Substitutions in a nanobody directed at a helix-turn-helix protein

The target was a helix-turn-helix DNA binding domain protein.

Target sequence: MTDEERRMLDLAGERWNYPGNLEQMIRDEFGISLTRFWQIVNRLLDTREALEYSPQVVNRLRRLRTRRTS

Starting nanobody (VHH), numbered sequentially along the chain: QVQLQESGGGLVQAGGSLRLSCAASGGTSSLRAMAWFRQAPGKAREFAAGIQISDGDTDYEDSVKGRFTISRDNAKNTMYLQMNSLKPEDTAVYYCAASDFVLPDDENLANWMAYWGKGTQVTVSS

Folding the sequences together gives this model.
């Protein structure tokens, strides 16, 4: 994993409970869209390297990708 | 790549109704949630209504609760927003959005949306 990918995963793990500026922060820091950011993060979630780097973030985001069953 | 297309916006008198539609296409099997956001002139974009795809659970911003109803037709991959008792303060561009994640409670939901439509204008005249 690159340092940039680690930084993206760290940002995806933050709690964004006030008027959102993640999109602006992603554009300022990486020059990409929010769409591209989530595409990259989604790909990282399936890698061993990301799980080893930040198991709390990866496990949380994997749970949020799982369809909620009744 | 998921693509979202809104329709159904327009000009309506206060007290009137509109139904917005959002057609989703592309790799829609990954979607876990869809929502409507709105942005009035000079204001931040804000959440209006959302729906979790797997169980149909819905949520509404307080100012629209009881007047707006979100629904989804799974067979057509289309989400709807039925807007009744419209007020001039409902005037905004309405955006369809979708996420690959179940939406967490007590967070700014716009940050979780990977896919956005171009928006449809709703104008409510007094």
């Amino acid at each position: 994993m690159t340092d940039e990918e680690r930084r993206m995963l760290d940002l995806a793990g933050e709690r964004w409970n006030y008027p959102g500026n993640l999109e602006q922060m992603i554009r300022d820091e990486f020059g990409i869209s929010l769409t591209r950011f989530w595409q990259i993060v989604n790909r990282l979630l399936d890698t061993r390297e990301a799980l080893e780097y930040s198991p709390q973030v990866v496990n949380r985001l994997r749970r949020l990708r799982t369809r909620r069953t009744s | 790549q998921v693509q979202l297309q809104e329709s159904g916006g327009g000009l309506v008198q206060a007290g009137g109704s509109l139904r917005l539609s959002c057609a989703a296409s592309g790799g829609t099997s990954s979607l876990r949630a869809m929502a409507w956001f709105r942005q009035a002139p000079g204001k931040a974009r804000e959440f209006a209504a959302g729906i979790q795809i797997s169980d149909g659970d819905t949520d509404y911003e307080d100012s629209v609760k009881g007047r707006f109803t979100i629904s989804r037709d799974n067979a057509k991959n289309t989400m709807y927003l039925q807007m009744n008792s419209l007020k001039p303060e409902d005037t905004a561009v309405y955006y369809c959005a979708a996420s690959d994640f179940v939406l967490p409670d007590d967070e700014n939901l716009a940050n979780w949306m990977a896919y956005w439509g171009k928006g449809t204008q709703v104008t409510v005249s007094s």

None of these binders was made or assayed, and every structure and binding effect described is a prediction.

1. The first design combined p.Phe101Arg and p.Asn108Ser in CDR3. Phe101 had rested against target Trp38, Leu45, Leu61, Leu64 and Arg65, and Asn108 had shared a backbone hydrogen bond with target Trp16. The modelled interaction became far weaker, so the starting sequence remained the working design. No reliable binding arrangement emerged. A positive charge probably suited this largely hydrophobic patch poorly, although the serine may have contributed.

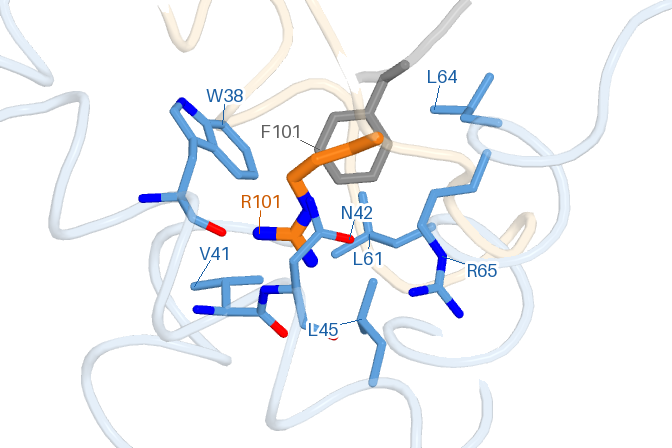
The p.Phe101Arg variant laid onto the earlier design's pose, with the old side chain gray, the new one orange, and target residues including Trp38, Leu45 and Leu61 blue. Here and below, any dashes link polar atoms that lie close in one sampled model; a bond that most other predictions lack is treated as absent in the text.

2. The next design carried p.Asp55Gln in CDR2 and p.Trp112Gln in CDR3. Asp55 had only grazed target Arg68, whereas Trp112 had lain against target Trp38, Arg60, Leu61 and Leu64. A much weaker modelled interaction resulted, and the binder's position became uncertain. The lost tryptophan was the likelier cause, since a small polar amide cannot cover nonpolar surface as an indole ring does.

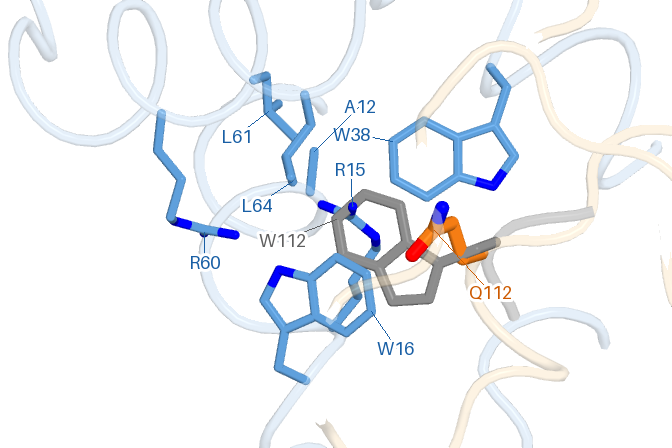
The p.Trp112Gln substitution with target Trp38, Arg60, Leu61 and Leu64.

3. Here p.Asn108Glu accompanied p.Ala114Ile. Asn108 had bonded to target Trp16 through the backbone, while Ala114 had touched target Trp38 and made a backbone hydrogen bond to Thr35. The modelled interaction grew stronger, and this became the working design. Those contacts all survived, and Glu108 also lay along target Asn17, Tyr18 and Pro19. Binder Asp106 gained a backbone hydrogen bond to target Arg15, and binder Asn111 gained bonds to the target backbone at Trp16 and Tyr18. A closer fit to this target loop may have helped, as may a larger hydrophobic group beside Trp38, but neither substitution was tried alone.

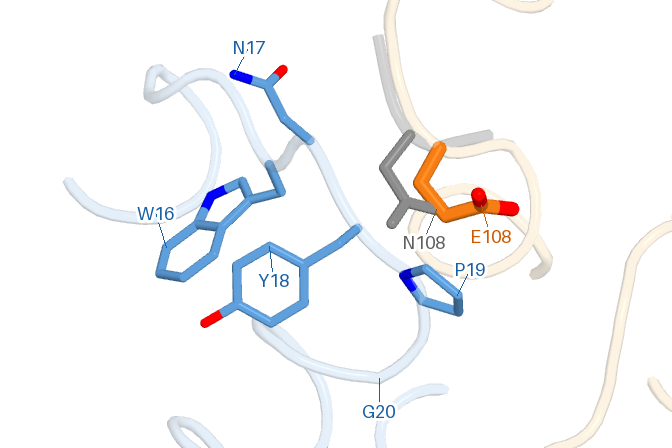
The p.Asn108Glu substitution with target Trp16, Asn17, Tyr18 and Pro19.

4. This design introduced p.Arg32Lys in CDR1 and p.Asp100Arg in CDR3. Arg32 had leaned on target Arg65 and bonded to its backbone, and Asp100 had hydrogen-bonded to target Asn42. The modelled interaction weakened sharply, leaving no dependable picture of the complex. Lysine lacks arginine's flat hydrogen-bonding group, and reversing the charge at 100 may have repelled the target's arginine-rich end.

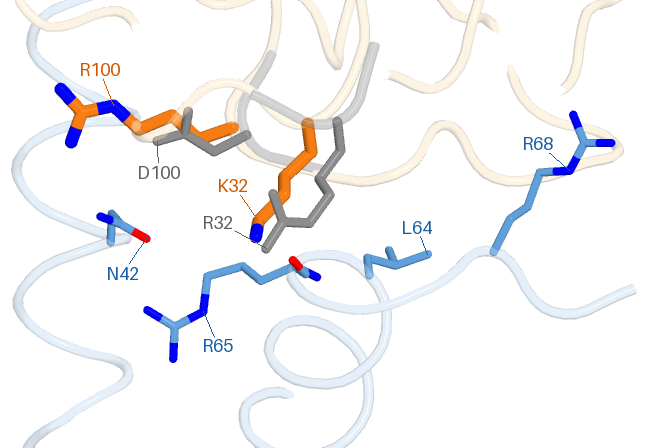
The p.Arg32Lys and p.Asp100Arg substitutions with target Asn42, Leu64, Arg65 and Arg68.

5. The substitutions were p.Asn111Asp and p.Tyr115Phe. Asn111 had hydrogen-bonded to target Asn21 and the backbone of Trp16, Tyr18 and Gly20, nestled against Trp16 and Leu22, and bonded through its own backbone to Trp38. Tyr115 had scarcely reached target Gln39. Together they made the modelled interaction far weaker, with no settled placement. Aspartate's side chain cannot donate hydrogen bonds to backbone carbonyls, which plausibly undid the network around position 111.

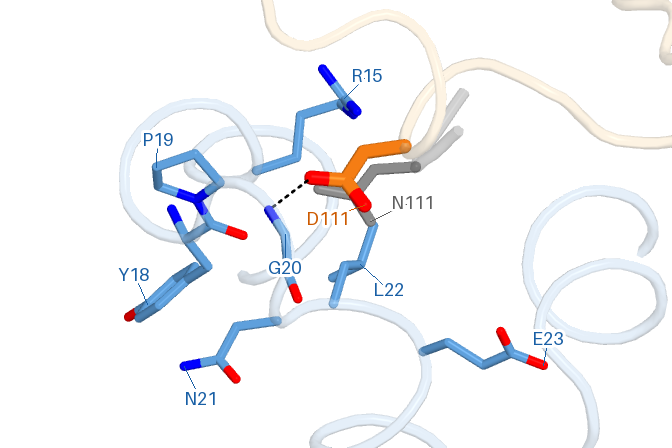
The p.Asn111Asp substitution with target Tyr18, Gly20, Asn21 and Leu22.

6. Adjacent residues changed in p.Met113Phe and p.Ile114Leu. Met113 had brushed target Trp38, while Ile114 had pressed against it and made a backbone bond to target Thr35. The modelled interaction was much weaker, and the new contacts could not be established. Both substitutions preserved hydrophobic character, and the earlier contacts did not explain so large a loss.

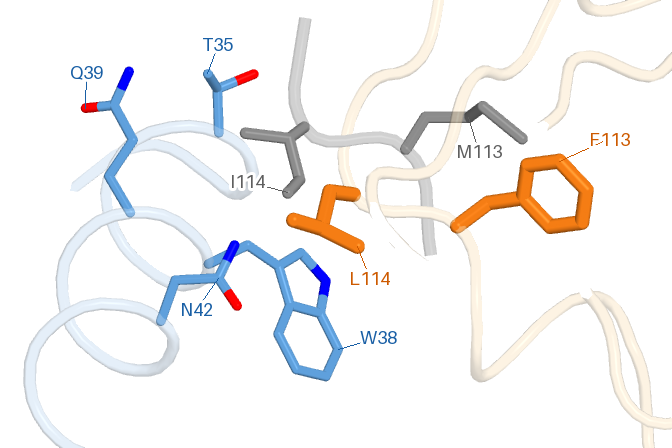
The p.Met113Phe and p.Ile114Leu substitutions with target Thr35, Trp38, Gln39 and Asn42.

7. The following design paired p.Arg32Pro with p.Pro104Phe. Arg32 had held target Arg65 by packing and a hydrogen bond, and Pro104 had lightly touched target Arg60 and Leu64. A large weakening of the modelled interaction followed, and the binder could not be placed reliably. Proline cannot supply arginine's hydrogen bond, and adding or removing its rigid ring may have reshaped either binder loop.

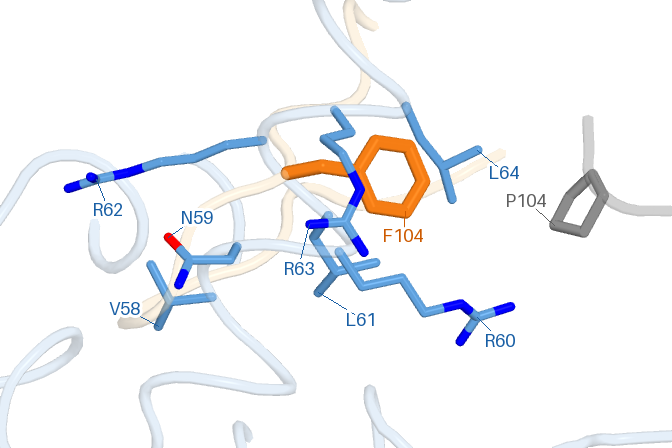
The p.Pro104Phe variant laid onto the earlier design's pose, with target Arg60, Arg63 and Leu64.

8. Next came p.Glu107Asp and p.Glu108Ile. Glu107 had lain against target Arg15 and formed salt bridges with it and Arg60, while Glu108 had followed the target loop from Trp16 to Pro19. The modelled interaction became far weaker. Asp107 only skimmed target Arg15 and Trp16, and Ile108 hardly met target Gly20. Binder Asp106 lost its bond to target Arg15, and binder Asn111 lost its hold on target Trp16. The shorter acid, the branched isoleucine or both apparently loosened this whole stretch from the target loop.

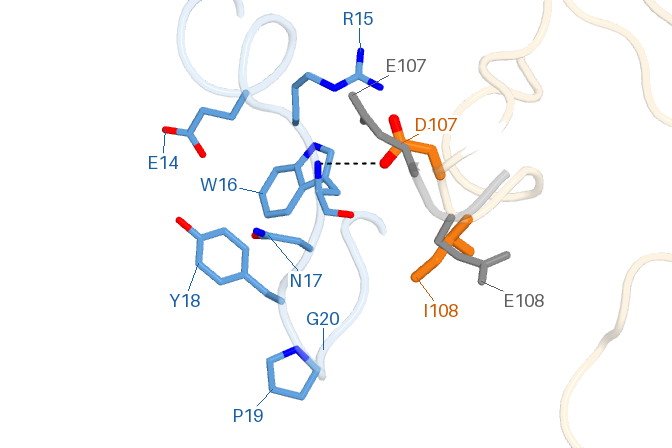
The p.Glu107Asp and p.Glu108Ile substitutions with target Arg15, Trp16, Tyr18 and Gly20.

9. Leucines entered through p.Asp100Leu and p.Phe101Leu. Aspartate had bonded to target Asn42, and phenylalanine had occupied the patch around target Trp38, Leu45, Leu61 and Leu64. This design gave a much weaker modelled interaction and no trustworthy structure. Leucine offers no side-chain hydrogen bond at 100 and less surface than an aromatic ring at 101, and either shortfall could have mattered.

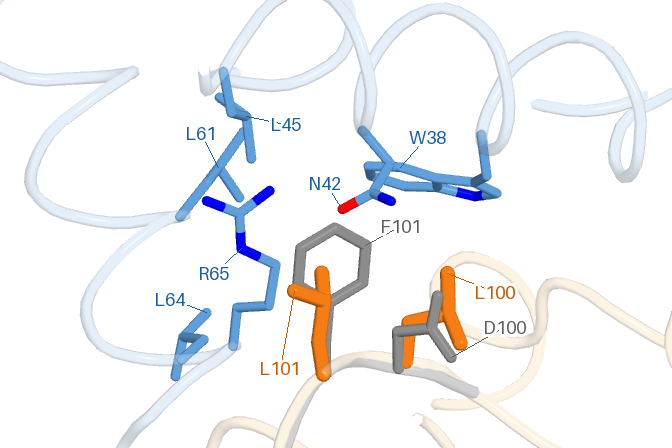
The p.Asp100Leu and p.Phe101Leu substitutions with target Trp38, Asn42, Leu45 and Leu61.

10. In this design p.Glu108Trp joined p.Ile114Asn. Glu108 had contacted target Trp16 through Pro19, and Ile114 had engaged target Thr35 and Trp38. The modelled interaction weakened greatly, and the binding arrangement was unresolved. Tryptophan may have crowded the target loop, while polar asparagine was probably a poor partner for the ring of target Trp38.

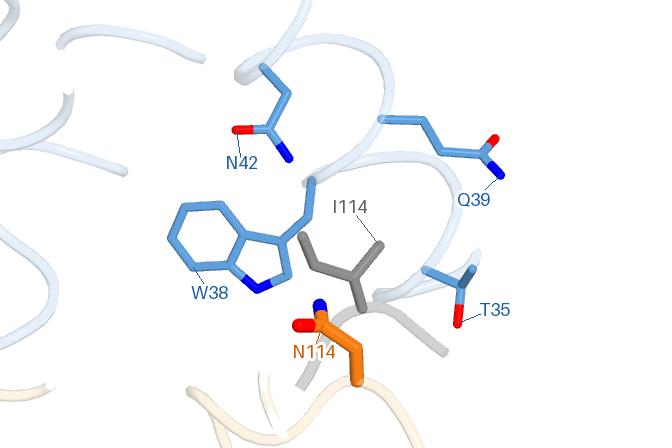
The p.Ile114Asn substitution with target Thr35, Trp38, Gln39 and Asn42.

11. The pair p.Arg32Ile and p.Asn111Ser replaced residues that had bonded to the target backbone, the former at Arg65 and the latter at Trp16, Tyr18 and Gly20. The modelled interaction came out far weaker, without a credible orientation for the binder. Isoleucine's side chain cannot hydrogen-bond, and serine was probably too short to reproduce asparagine's network.

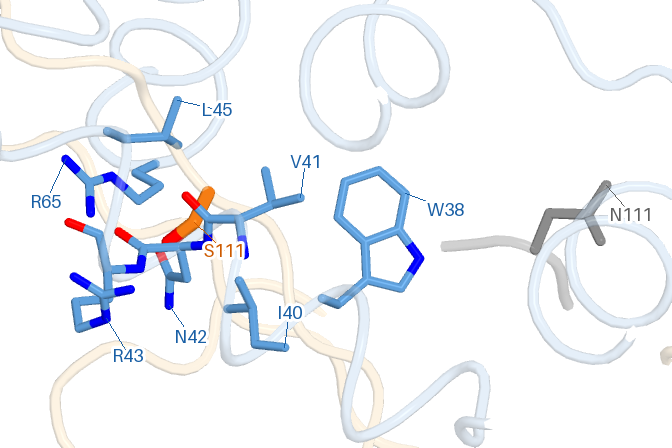
The p.Asn111Ser variant laid onto the earlier design's pose, with target Trp38, Val41 and Asn42.

12. Another design combined p.Arg32Phe and p.Asp100Gly, at positions that had hydrogen-bonded to target Arg65 and Asn42, respectively. The result was a much weaker modelled interaction with uncertain geometry. Neither replacement could make the original side-chain bond, and glycine may also have loosened the binder backbone next to Phe101.

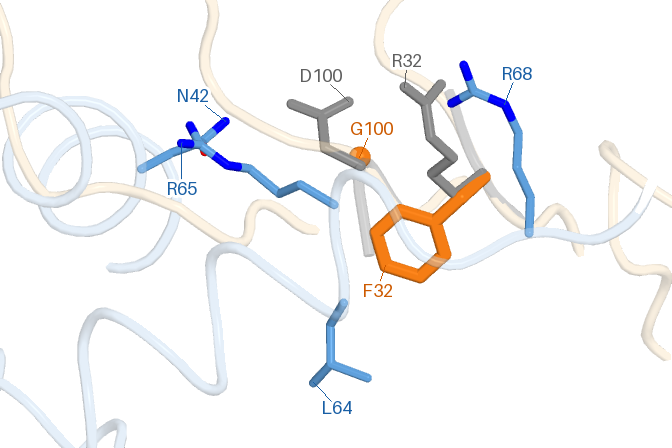
The p.Arg32Phe and p.Asp100Gly variant laid onto the earlier design's pose, with target Asn42, Leu64 and Arg65.

13. The substitutions p.Glu107Asp and p.Asn111Gly were made together. Glu107 had paired with target Arg15 and Arg60, and Asn111 had gripped the target between Trp16 and Leu22. The modelled interaction weakened severely, and no clear complex was predicted. Glycine removed the hydrogen-bonding amide outright, while aspartate kept the charge at 107 but perhaps lacked the reach.

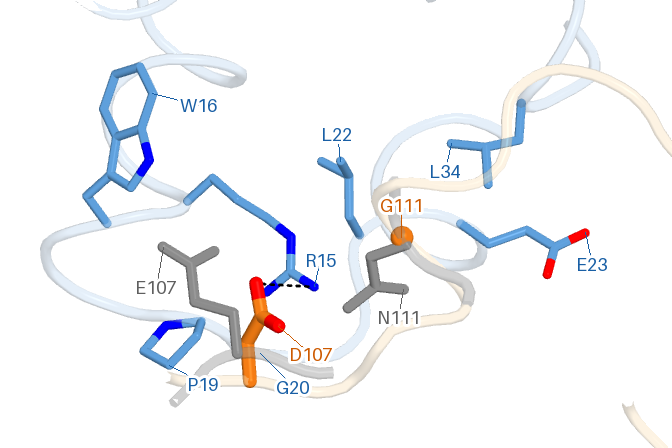
The p.Glu107Asp and p.Asn111Gly substitutions with target Arg15, Trp16, Gly20 and Leu22.

14. This design contained p.Ala110Asn and p.Ile114Arg. Ala110 had made glancing contact with target Leu34, and Ile114 had sat against target Trp38 with its backbone bonded to Thr35. The modelled interaction was far weaker, and the binder's location was left in doubt. A charged side chain may have been unsuitable where a nonpolar one had fitted, though added bulk at 110 could also have interfered.

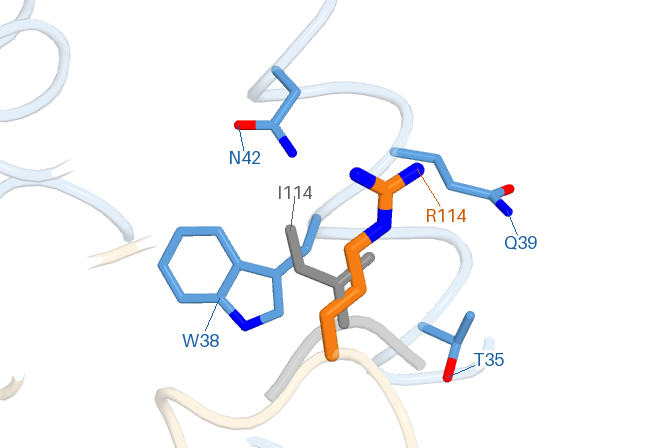
The p.Ile114Arg substitution with target Thr35, Trp38, Gln39 and Asn42.

15. Here p.Ser54Gly in CDR2 accompanied p.Ile114Phe. Ser54 had just reached target Arg68 and Thr69, while Ile114 had contacted target Thr35 and Trp38. A stronger modelled interaction made this the working design. Phe114 kept the earlier contacts and extended to target Asn42, while Gly54 only grazed target Arg67 and Arg68. Binder Arg32 and Gln52 gained packing against target Arg67 and Arg68, respectively, and binder Asp55 formed a backbone hydrogen bond with Arg68. However, binder Glu107 no longer rested on target Arg15, and binder Glu108 lost its backbone bond to target Trp16. The aromatic ring may have covered the target helix more fully, and glycine may have let CDR2 settle against the target's tail, but their contributions could not be separated.

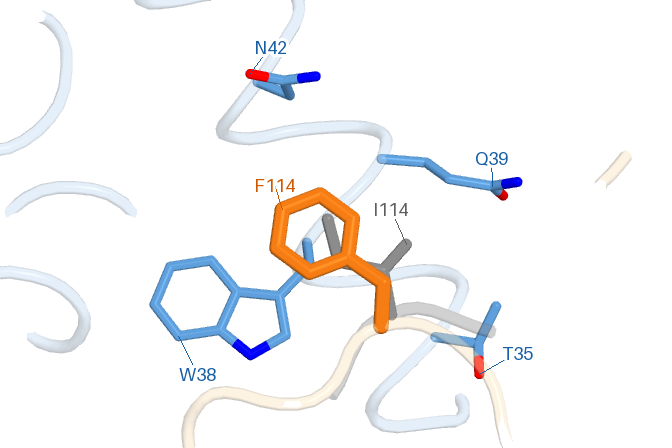
The p.Ile114Phe substitution with target Thr35, Trp38, Gln39 and Asn42.

16. The next design carried p.Arg32Gln and p.Tyr115Ile. Arg32 had lain against target Arg65 and Arg67 and bonded to the Arg65 backbone, whereas Tyr115 had marginal contact with target Thr35 and Gln39. The modelled interaction became much weaker, with no dependable binding mode. Glutamine may have been too short to stand in for arginine, or the tyrosine may have supported the shape of CDR3.

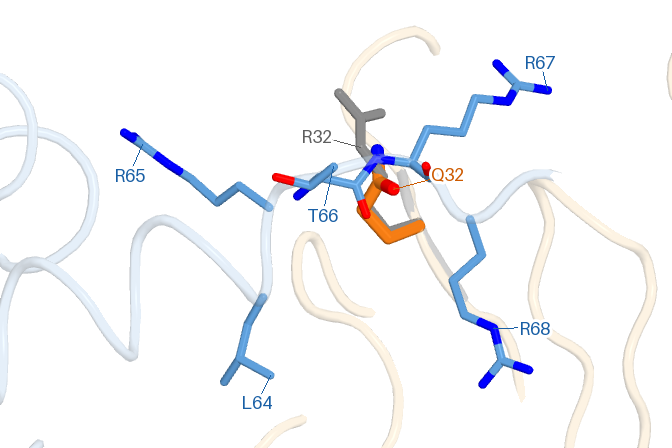
The p.Arg32Gln variant laid onto the earlier design's pose, with target Arg65, Arg67 and Arg68.

Design 15 was the best overall, carrying p.Ser54Gly, p.Asn108Glu and p.Ala114Phe relative to the start. Its modelled interaction was far stronger than that of the starting nanobody, and its interface was predicted with confidence.

Final sequence: QVQLQESGGGLVQAGGSLRLSCAASGGTSSLRAMAWFRQAPGKAREFAAGIQIGDGDTDYEDSVKGRFTISRDNAKNTMYLQMNSLKPEDTAVYYCAASDFVLPDDEELANWMFYWGKGTQVTVSS

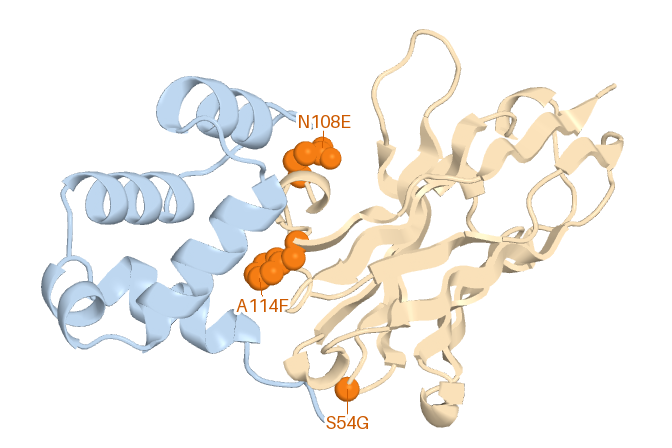
The whole final complex, with the target pale blue, the binder pale orange and side chains that differ from the start as orange spheres.

The predictions favored aromatic side chains at binder positions 101, 112 and 114, gathered around target Trp38, with Phe101 and Trp112 also covering target Leu61 and Leu64. Around this core they favored specific polar groups: Asn111 bonding to the target loop backbone, Asp100 to target Asn42, and Arg32 to the backbone of target Arg65. At the edges of the final interface, binder Glu108 followed target Asn17 to Pro19, and binder Asp55 and Asp57, near Gly54, formed salt bridges with target Arg68.

The predictions disfavored designs that put charged or polar residues into the aromatic core, or that replaced binder Arg32, Asp100 or Asn111. Even conservative changes, such as aspartate at 107 or 111 and leucine at 101 or 114, appeared only in designs with far weaker modelled interactions. Because substitutions always came in pairs, each preference for a single position remained an inference.